The chemical problem at this site is that greasy and charged groups sit side by side. The target, a bacterial 2OG-Fe dioxygenase, offers loops and strands in which prolines, isoleucines and aromatic rings lie among arginines, lysines and exposed backbone. A binder has to cover the nonpolar parts without burying a polar group that finds no partner.

Target sequence: MQTLRESPETSYGISFALEKIDSIVLDVFKPFFNNLPLDPYIKGNYRLRRLSRFKLSDNELIHLPHGYLYQSKDYNPVVGGVKRQFAELDEELIALYEFKKLVQEVSHYCKLKPGVEIGVHQIRTTCSPKNYGNPAPEGIHQDGADFVAIFSCDRQNIQGGGTHLYMARREKPVFTKVLYPGELLLVNDRDFFHFTTPIKPLEAGVGTRDVFVLTSPSLLVDFED

Starting nanobody (VHH): QVQLVESGGGLVQAGDSLRVSCAGSGFDFEYYFMGWFRQAPGKEREFVASIFETIFTNYADSVRGRFTISRDNAESMMYLQMNSLKPEDTAVYYCAAKYNYRGGETGEEDYEYWGQGTQVTVSS

Predicted starting complex, target first:
Amino acid sequence: MQTLRESPETSYGISFALEKIDSIVLDVFKPFFNNLPLDPYIKGNYRLRRLSRFKLSDNELIHLPHGYLYQSKDYNPVVGGVKRQFAELDEELIALYEFKKLVQEVSHYCKLKPGVEIGVHQIRTTCSPKNYGNPAPEGIHQDGADFVAIFSCDRQNIQGGGTHLYMARREKPVFTKVLYPGELLLVNDRDFFHFTTPIKPLEAGVGTRDVFVLTSPSLLVDFED
Amino acid sequence: QVQLVESGGGLVQAGDSLRVSCAGSGFDFEYYFMGWFRQAPGKEREFVASIFETIFTNYADSVRGRFTISRDNAESMMYLQMNSLKPEDTAVYYCAAKYNYRGGETGEEDYEYWGQGTQVTVSS
């Protein structure tokens, strides 16, 4: 097991942490990953995703109006500077107790202030014998949020997909791990850069990596702005 | 000082095999994507093969099945085993390294460090 490292707290109570979330039944999420649309902003057919934003108010999950995902080119050199629009999460998924629980756990561990916006990305990365999948096509990066949380939902027929954390782009990683189902990696996005390595099939056939990525703030801008 | 030094080039006949090597120094070799590119006279430099860690390999269609890329991170070495060589494989072969993965492995514009090249000549 690789060494976990924390930096002194500034705004959020942690620099990074790895948690195992035993209170969430992962199987309830699996069907919702089978109906994700392709990400039209990334070349290739390996990335499928939905995105919605939320807030917690009195421990209740409030689904907020949709918007465009926006990141500056400083954070995303591949598609930064472009307002991107994705389909929202399924209403049936949003209604699950387990989904609300996941958002509550992230809010708790990151000590998010009441009412802050939380963006939730539902992402499947695929691979095949002919084509690797790239969970982080932008490379070593920050998202431009205060916090990023990566929750592993499922891994089927893949090798690779190790998640690395760096204190600076040009240094070796201070944390490396394949996130297994039920693991939650919490990252202060101001202190660390992150990257996830490519995936390829472990055995013949298609492989998949299913995650939720949560950010605070949501990084969404309203439509018509 | 980051350095990449190729070796093992030479003159061979069509159908022969040849192995070229790249020695890396001055950087944390194991954390880099490594690649081989080649440039024939009068042509643009083109992608040949790439490797990340030891298991993520990619090949240009023109060499797939004939060339094998590998690396030894403990010795900071990368290799290209070239089998069933053809005259069209004649080129200067360059070792290249990049730290940050972005969008793919075949674009030379993102590779940060380059060797001086080793000449491979395949006579008919």
């Amino acid at each position: 097991m690789q060494t976990l490292r924390e930096s002194p707290e500034t705004s959020y109570g942690i620099s990074f942490a790895l948690e195992k979330i035993d209170s969430i039944v992962l199987d309830v999420f699996k069907p919702f990953f089978n109906n994700l649309p392709l990400d039209p902003y990334i070349k290739g057919n390996y990335r499928l995703r939905r995105l919605s934003r939320f807030k917690l108010s009195d421990n209740e999950l409030i689904h907020l109006p949709h918007g465009y995902l926006y990141q500056s080119k400083d954070y995303n050199p591949v598609v930064g500077g472009v307002k991107r629009q994705f389909a929202e999460l399924d209403e049936e998924l949003i209604a699950l107790y387990e989904f609300k629980k996941l958002v509550q756990e992230v809010s708790h561990y990151c000590k998010l202030k009441p009412g802050v916006e939380i963006g939730v990305h539902q992402i499947r990365t695929t691979c095949s014998p002919k084509n690797y999948g790239n969970p982080a096509p932008e490379g070593i990066h920050q998202d431009g949020a205060d916090f990023v949380a990566i929750f592993s939902c499922d891994r089927q027929n893949i090798q690779g997909g190790g998640t690395h954390l760096y204190m600076a782009r040009r240094e070796k990683p201070v944390f490396t791990k394949v996130l297994y189902p039920g693991e939650l990696l919490l990252v202060n996005d101001r202190d660390f850069f992150h990257f996830t390595t490519p995936i390829k099939p472990l055995e013949a056939g298609v492989g998949t990596r299913d995650v939720f990525v949560l950010t605070s703030p949501s990084l969404l801008v309203d439509f018509e702005d | 000082q980051v350095q990449l030094v190729e070796s093992g080039g030479g003159l061979v006949q069509a159908g022969d095999s040849l192995r070229v090597s790249c020695a890396g120094s001055g950087f944390d070799f194991e954390y880099y994507f490594m690649g081989w590119f080649r440039q024939a006279p009068g042509k643009e430099r083109e992608f040949v093969a790439s490797i990340f860690e030891t298991i993520f390999t990619n090949y240009a269609d023109s060499v797939r099945g004939r060339f094998t890329i590998s690396r030894d991170n403990a010795e900071s070495m990368m290799y290209l085993q070239m089998n069933s060589l053809k005259p069209e494989d004649t080129a200067v072969y360059y070792c290249a390294a990049k730290y940050n993965y972005r969008g793919g492995e075949t674009g030379e514009e993102d590779y940060e460090y380059w060797g001086q090249g080793t000449q491979v000549t395949v006579s008919s």

Numbering is sequential along each chain and follows no antibody scheme. Every structure here, and every gain, loss or tie, is a computational estimate, with nothing measured.

At the start, the binder's CDR1 rests on target Lys172 and Pro173, and its CDR2 covers target Tyr132 and the stretch from Thr197 to Lys200. CDR3 reaches target Asn134, Ile140, Arg169, Arg170 and Phe195. Each mutant is built on the running best and compared with it.

## Mutant 1: T57I

The short version for T57I: likely no change in binding. Binder Thr57 in CDR2 hydrogen-bonds to target Tyr132 through its backbone, and isoleucine keeps that bond. A backbone interaction needs no hydroxyl on the side chain, which probably explains the tolerance. The starting design remains the running best.

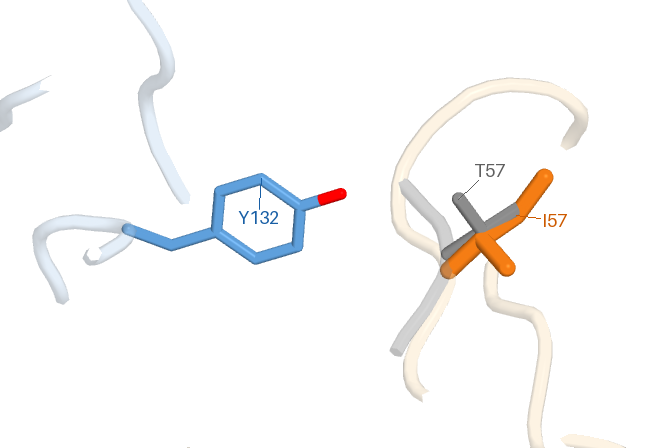
T57I beside target Tyr132, with the old side chain gray, the new one orange and target residues blue. In every panel, a dashed line is a polar contact in that particular model; only those that persist from model to model count as bonds in the text.

## Mutant 2: Y101G+R102L

Y101G+R102L comes out as affinity-reducing in the prediction. In CDR3, Tyr101 hydrogen-bonds to target Asn134 and lies against Phe195, while glycine only grazes them. Leucine at 102 trades the arginine's contact with target Pro77 for one with Glu138.

Binder residues 57, 99 and 100 also lose hydrogen bonds, and new ones from binder Tyr32 and Glu105 apparently don't compensate. Losing a ring and loosening the loop is a plausible cause, but the two changes aren't separated. Neither is kept.

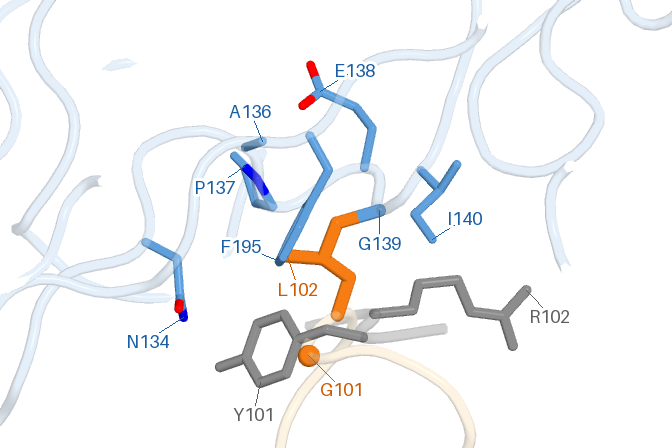
Y101G+R102L among target Asn134, Glu138, Ile140 and Phe195.

## Mutant 3: K98E

If K98E is made, binding is predicted to be far better. The contacts don't explain it: neither lysine nor glutamate at this CDR3 position touches the target steadily here, and binder Asn100 even stops packing against target Ile140.

My inference is electrostatics. The neighboring binder residue, Tyr99, lies against target Arg169 and Arg170, so turning a positive charge negative should suit the surroundings. K98E is carried forward.

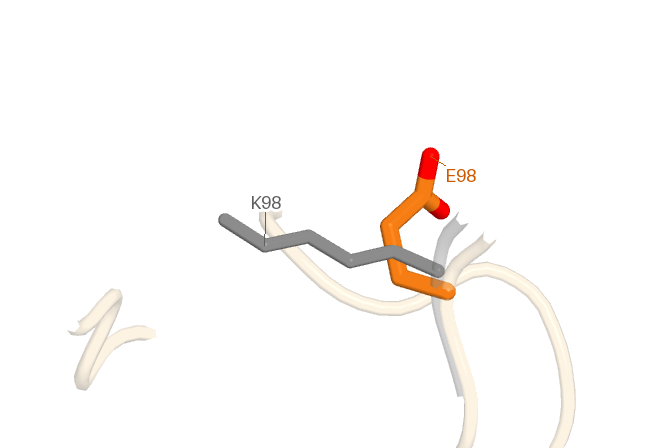
K98E, with no target residue close enough to be drawn.

## Mutant 4: Y99F+E108P

Y99F+E108P is predicted to be a better binder than the running best. Binder Tyr99 packs against target Ile140, Arg169 and Arg170 and hydrogen-bonds to the backbone of Arg169 and Glu171. Phenylalanine gives up those bonds but extends the packing to target Tyr166 and Glu171.

Position 108 has no steady contact either way, although proline could stiffen CDR3. The gain might come from a less polar residue at 99, a firmer loop, or both. Both changes are carried forward.

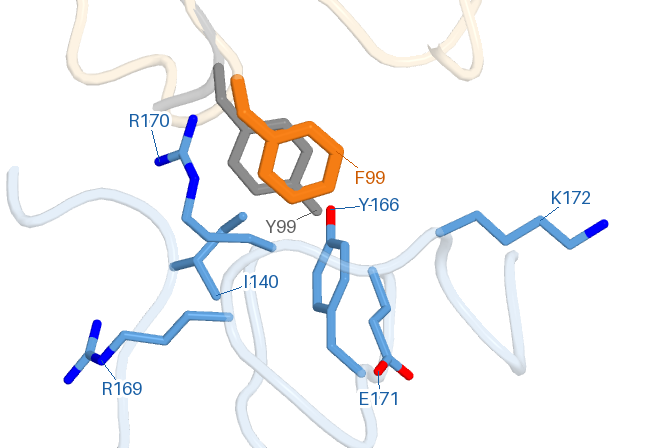
Y99F with target Ile140, Tyr166 and Arg169 through Lys172.

## Mutant 5: E105Q+G107K

For E105Q+G107K, the short version is that binding likely stays the same. Both CDR3 positions lack a lasting contact before and after. The pair makes the loop more positive, so any charge preference seems not to extend to this stretch. The running best stands.

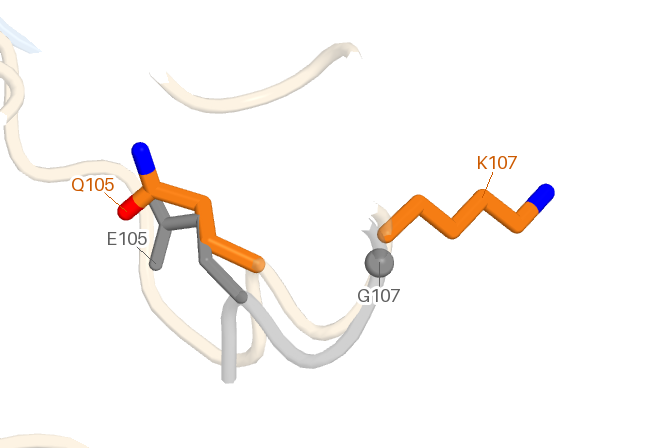
E105Q+G107K, with no target residue near enough to show.

## Mutant 6: N100H

N100H is computed to reduce affinity. Binder Asn100 in CDR3 hydrogen-bonds to the backbone of target Ile140. Histidine loses that bond, packing against Ile140 and Arg169 and hydrogen-bonding to Arg170 instead.

More contacts need not mean a better fit. The small amide probably meets the target backbone at a geometry the bulkier ring can't match, and Asn100 stays.

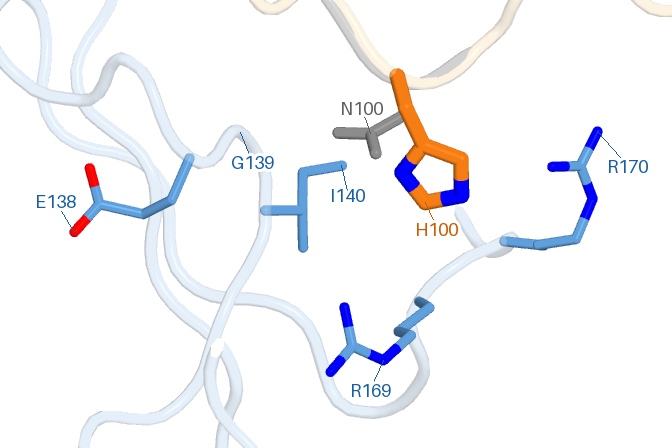
N100H next to target Ile140, Arg169 and Arg170.

## Mutant 7: I55V+R102W

With I55V+R102W, expect much poorer binding. In CDR2, valine keeps the packing and backbone hydrogen bond that Ile55 makes with target Lys200, but the shorter side chain no longer reaches Gln159.

In the running best, binder Arg102 lies against target Glu138 and makes a backbone hydrogen bond to Asn134. Tryptophan touches Glu138 and Pro77 but loses the bond, along with a positive charge beside an acidic residue. Either change could be responsible, and both are dropped.

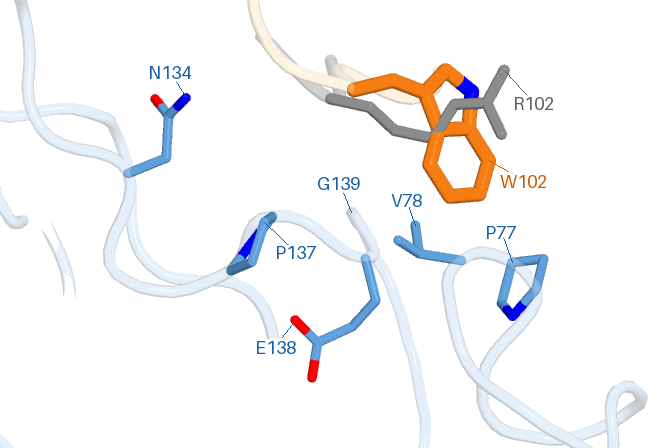
R102W near target Pro77, Asn134 and Glu138.

## Mutant 8: F52D+F99Y

F52D+F99Y is modelled as a far worse binder than the running best. No reliable bound arrangement emerges, so there are no new contacts to read. Phe52 in CDR2 normally covers target Phe195, Thr197 and Pro198, and aspartate would put a charge on that largely nonpolar patch.

That is the likelier culprit, since earlier designs dock with Tyr99, though it isn't tested alone. Both phenylalanines stay.

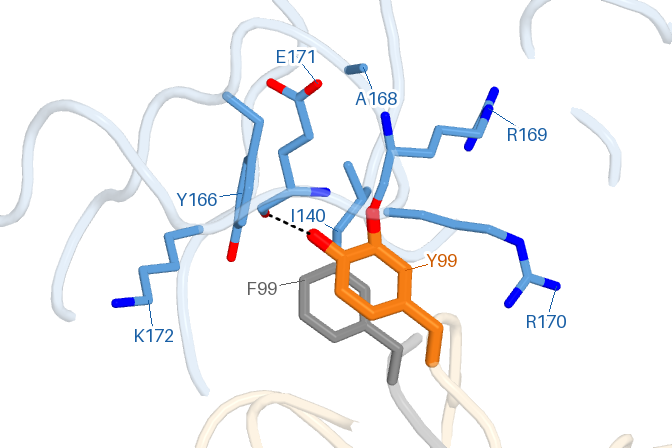
F99Y with target Ile140, Tyr166, Arg169 and Arg170.

## Mutant 9: E105Q

In short, E105Q alone likely leaves binding unchanged. Neither the acid nor the amide engages the target steadily from this CDR3 position. Elsewhere, binder Asp28 loses its contact with target Lys172, at no evident cost. The change is not adopted here.

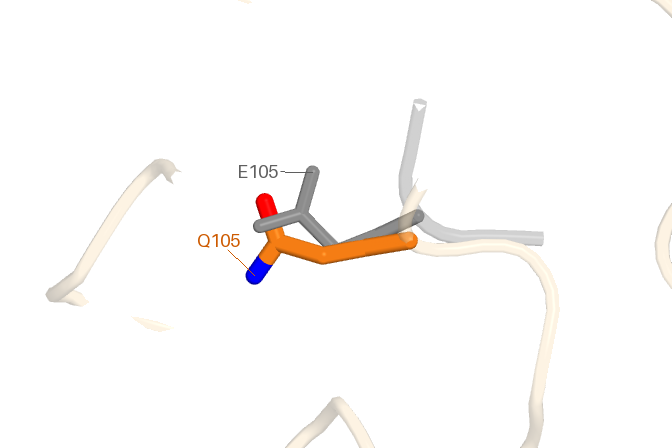
E105Q, with no target residue within drawing range.

## Mutant 10: Y31K+Y113A

Y31K+Y113A registers as strongly affinity-reducing in the model. Tyr31 in CDR1 lies against target Lys172 and Pro173, whereas lysine only brushes Arg170 through Lys172. Alanine at 113 removes a faint CDR3 contact with target Arg170.

The whole binder shifts, gaining some contacts but losing those of Phe52 with target Phe195 and Thr57 with target Tyr132. Replacing a ring with a positive charge beside a basic loop looks unfavorable, although Y113A may contribute. Neither is kept.

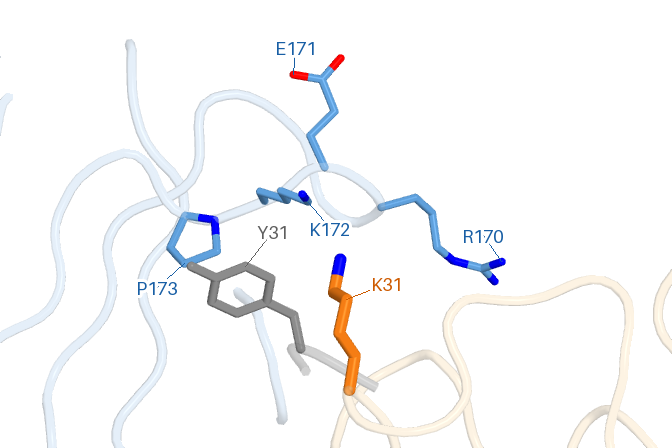
Y31K facing target Arg170, Glu171, Lys172 and Pro173.

## Mutant 11: F99V+Y113F

If F99V+Y113F is made, binding is likely to be comparable. Valine at 99 only skims target Ile140, Arg169 and Arg170, where phenylalanine packs broadly. Position 113 stays marginal to target Arg170, and binder Arg102 picks up target Pro137.

Unless something compensates, the ring at 99 is dispensable, and being nonpolar may matter more there than being large. The running best is unchanged.

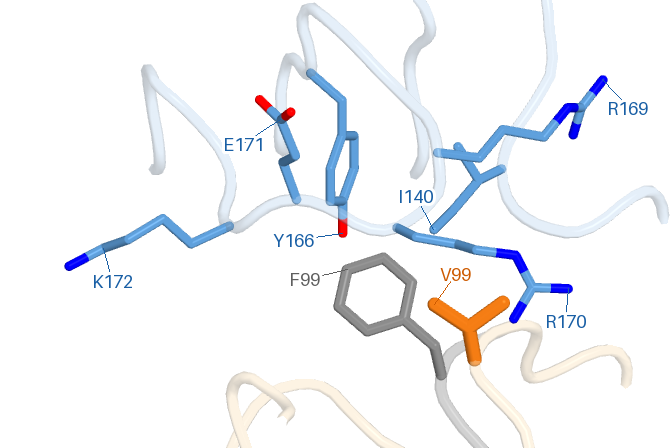
F99V beside target Ile140, Tyr166, Arg169 and Arg170.

## Mutant 12: G107K

G107K is predicted to bind about as well as the running best. Neither glycine nor lysine holds a target contact, so this part of CDR3 presumably has room for a long side chain in solvent. Gly107 stays.

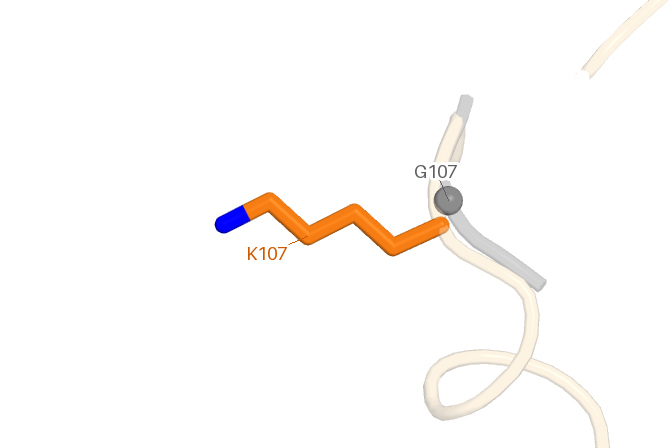
G107K, with no target residue close enough to appear.

## Mutant 13: F33L+E105Q

The short version for F33L+E105Q: likely better binding. Neither position 33 in CDR1 nor 105 in CDR3 has a steady target contact before or after, so the contacts offer no explanation.

E105Q alone is neutral on this same background, which points to F33L, by itself or in combination. A smaller side chain might let the binder's loops settle differently, but that is a guess. Both changes are carried forward.

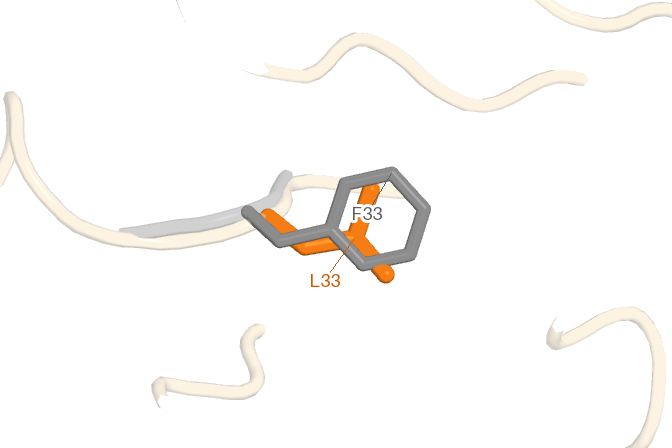
F33L, with no target residue near enough to be drawn.

## Mutant 14: Y31R+I55Y

Y31R+I55Y is computed to cut affinity sharply. Arginine at 31 keeps little of the tyrosine's contact with target Lys172 and Pro173. Tyrosine at 55 retains the isoleucine's contacts with target Gln159 and Lys200 and adds a backbone hydrogen bond to Tyr132.

Binder Glu98, which in the running best forms a salt bridge with target Arg170, loses it, and binder Phe99 comes off target Tyr166. As with Y31K, I suspect the positive charge at 31, though the bulk at 55 can't be excluded. Both are dropped.

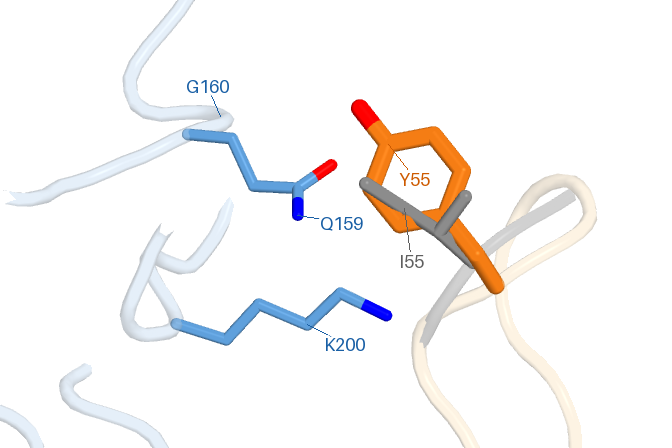
I55Y near target Gln159, Gly160 and Lys200.

## Mutant 15: F56G

Make F56G and binding is expected to be far poorer. Phe56 in CDR2 packs against target Tyr132, Pro198, Ile199 and Lys200, while glycine manages only a faint touch on Tyr132. Binder Ile55 also loses its backbone hydrogen bond to target Lys200.

This single change suggests that the ring both covers a nonpolar patch and holds the adjacent backbone in place. Phe56 stays.

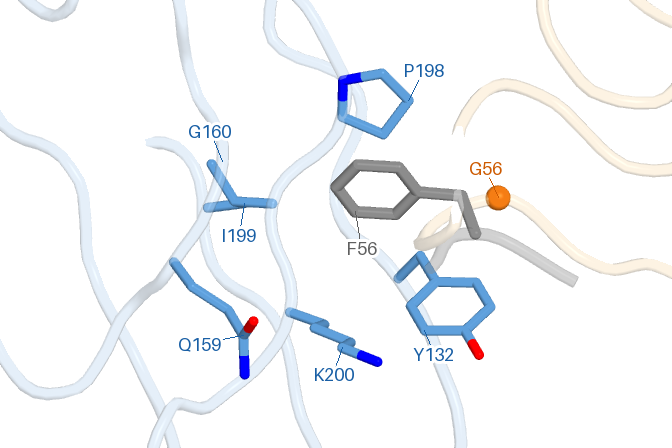
F56G among target Tyr132, Pro198, Ile199 and Lys200.

## Mutant 16: F56Y+Y101H

F56Y+Y101H is predicted to bind far worse than the running best. Tyrosine at 56 keeps target Tyr132 and Pro198 and hydrogen-bonds to the Pro198 backbone, but loses Ile199 and Lys200. Histidine at 101 touches target Phe195 and Pro198, just as Tyr101 does in the running best.

Binder Ile55 also leaves target Gln159, and the Glu98 salt bridge goes. Both changes bring extra polarity to greasy surfaces, so either could be at fault. Neither is kept.

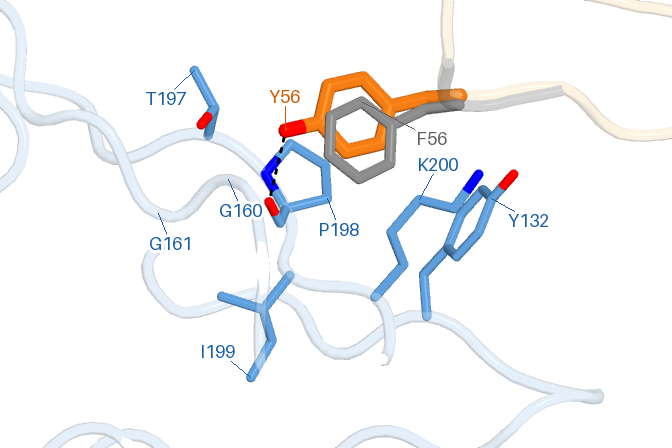
F56Y with target Tyr132 and Thr197 through Lys200.

## Mutant 17: Y113E

In brief, Y113E likely makes no difference to binding. Binder Tyr113 only grazes target Arg170, and glutamate forms no steady contact despite its complementary charge. Binder Glu98 loses its salt bridge to Arg170 without an evident penalty, so the benefit of K98E may owe more to local charge than to that one pairing. Tyr113 stays.

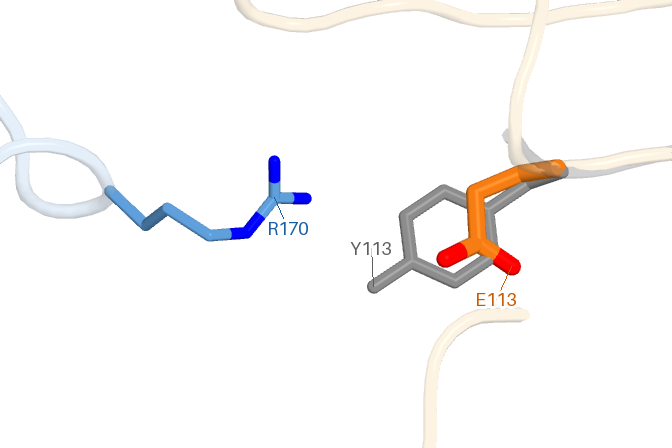
Y113E beside target Arg170.

## The resulting design

The overall best is mutant 13, which carries F33L+K98E+Y99F+E105Q+E108P. It is predicted to bind far better than the start, with a confidently modelled interface.

Final sequence: QVQLVESGGGLVQAGDSLRVSCAGSGFDFEYYLMGWFRQAPGKEREFVASIFETIFTNYADSVRGRFTISRDNAESMMYLQMNSLKPEDTAVYYCAAEFNYRGGQTGPEDYEYWGQGTQVTVSS

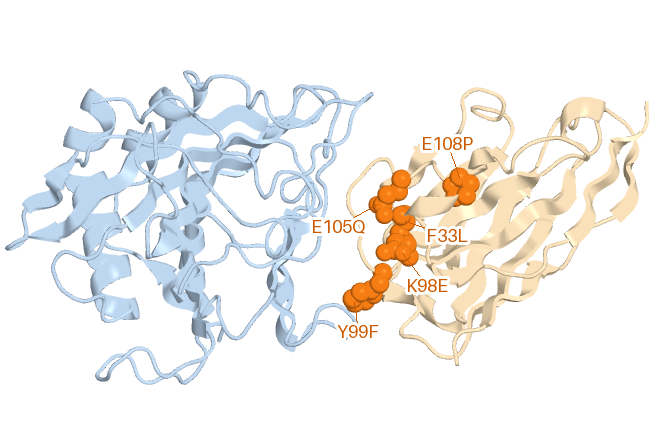
The whole final complex, with the target pale blue, the binder pale orange and side chains that differ from the start as orange spheres.

## What this target wants

The predictions favor nonpolar cover for the target surface formed by Tyr132 and Phe195 through Lys200. Binder Phe56 has the clearest support. Phe52, Ile55 and Tyr101 also look worth keeping, though they are only changed in pairs.

Around the target's basic loop, Arg169 to Lys172, they favor glutamate over lysine at binder position 98, with binder Glu112 also pairing with Arg170. A tyrosine ring suits position 31, and a nonpolar residue suits 99. Binder Asn100 supplies a compact amide for the target Ile140 backbone, and Arg102 sits well beside target Glu138. Binder positions 57, 105, 107 and 113 tolerate some variation, while Leu33 may help indirectly.

The predictions argue against positive charge at binder positions 31 and 98, against removing the rings at 52, 56 and 101 or making them more polar, and against trading the backbone-binding amide at 100 for a bulkier ring.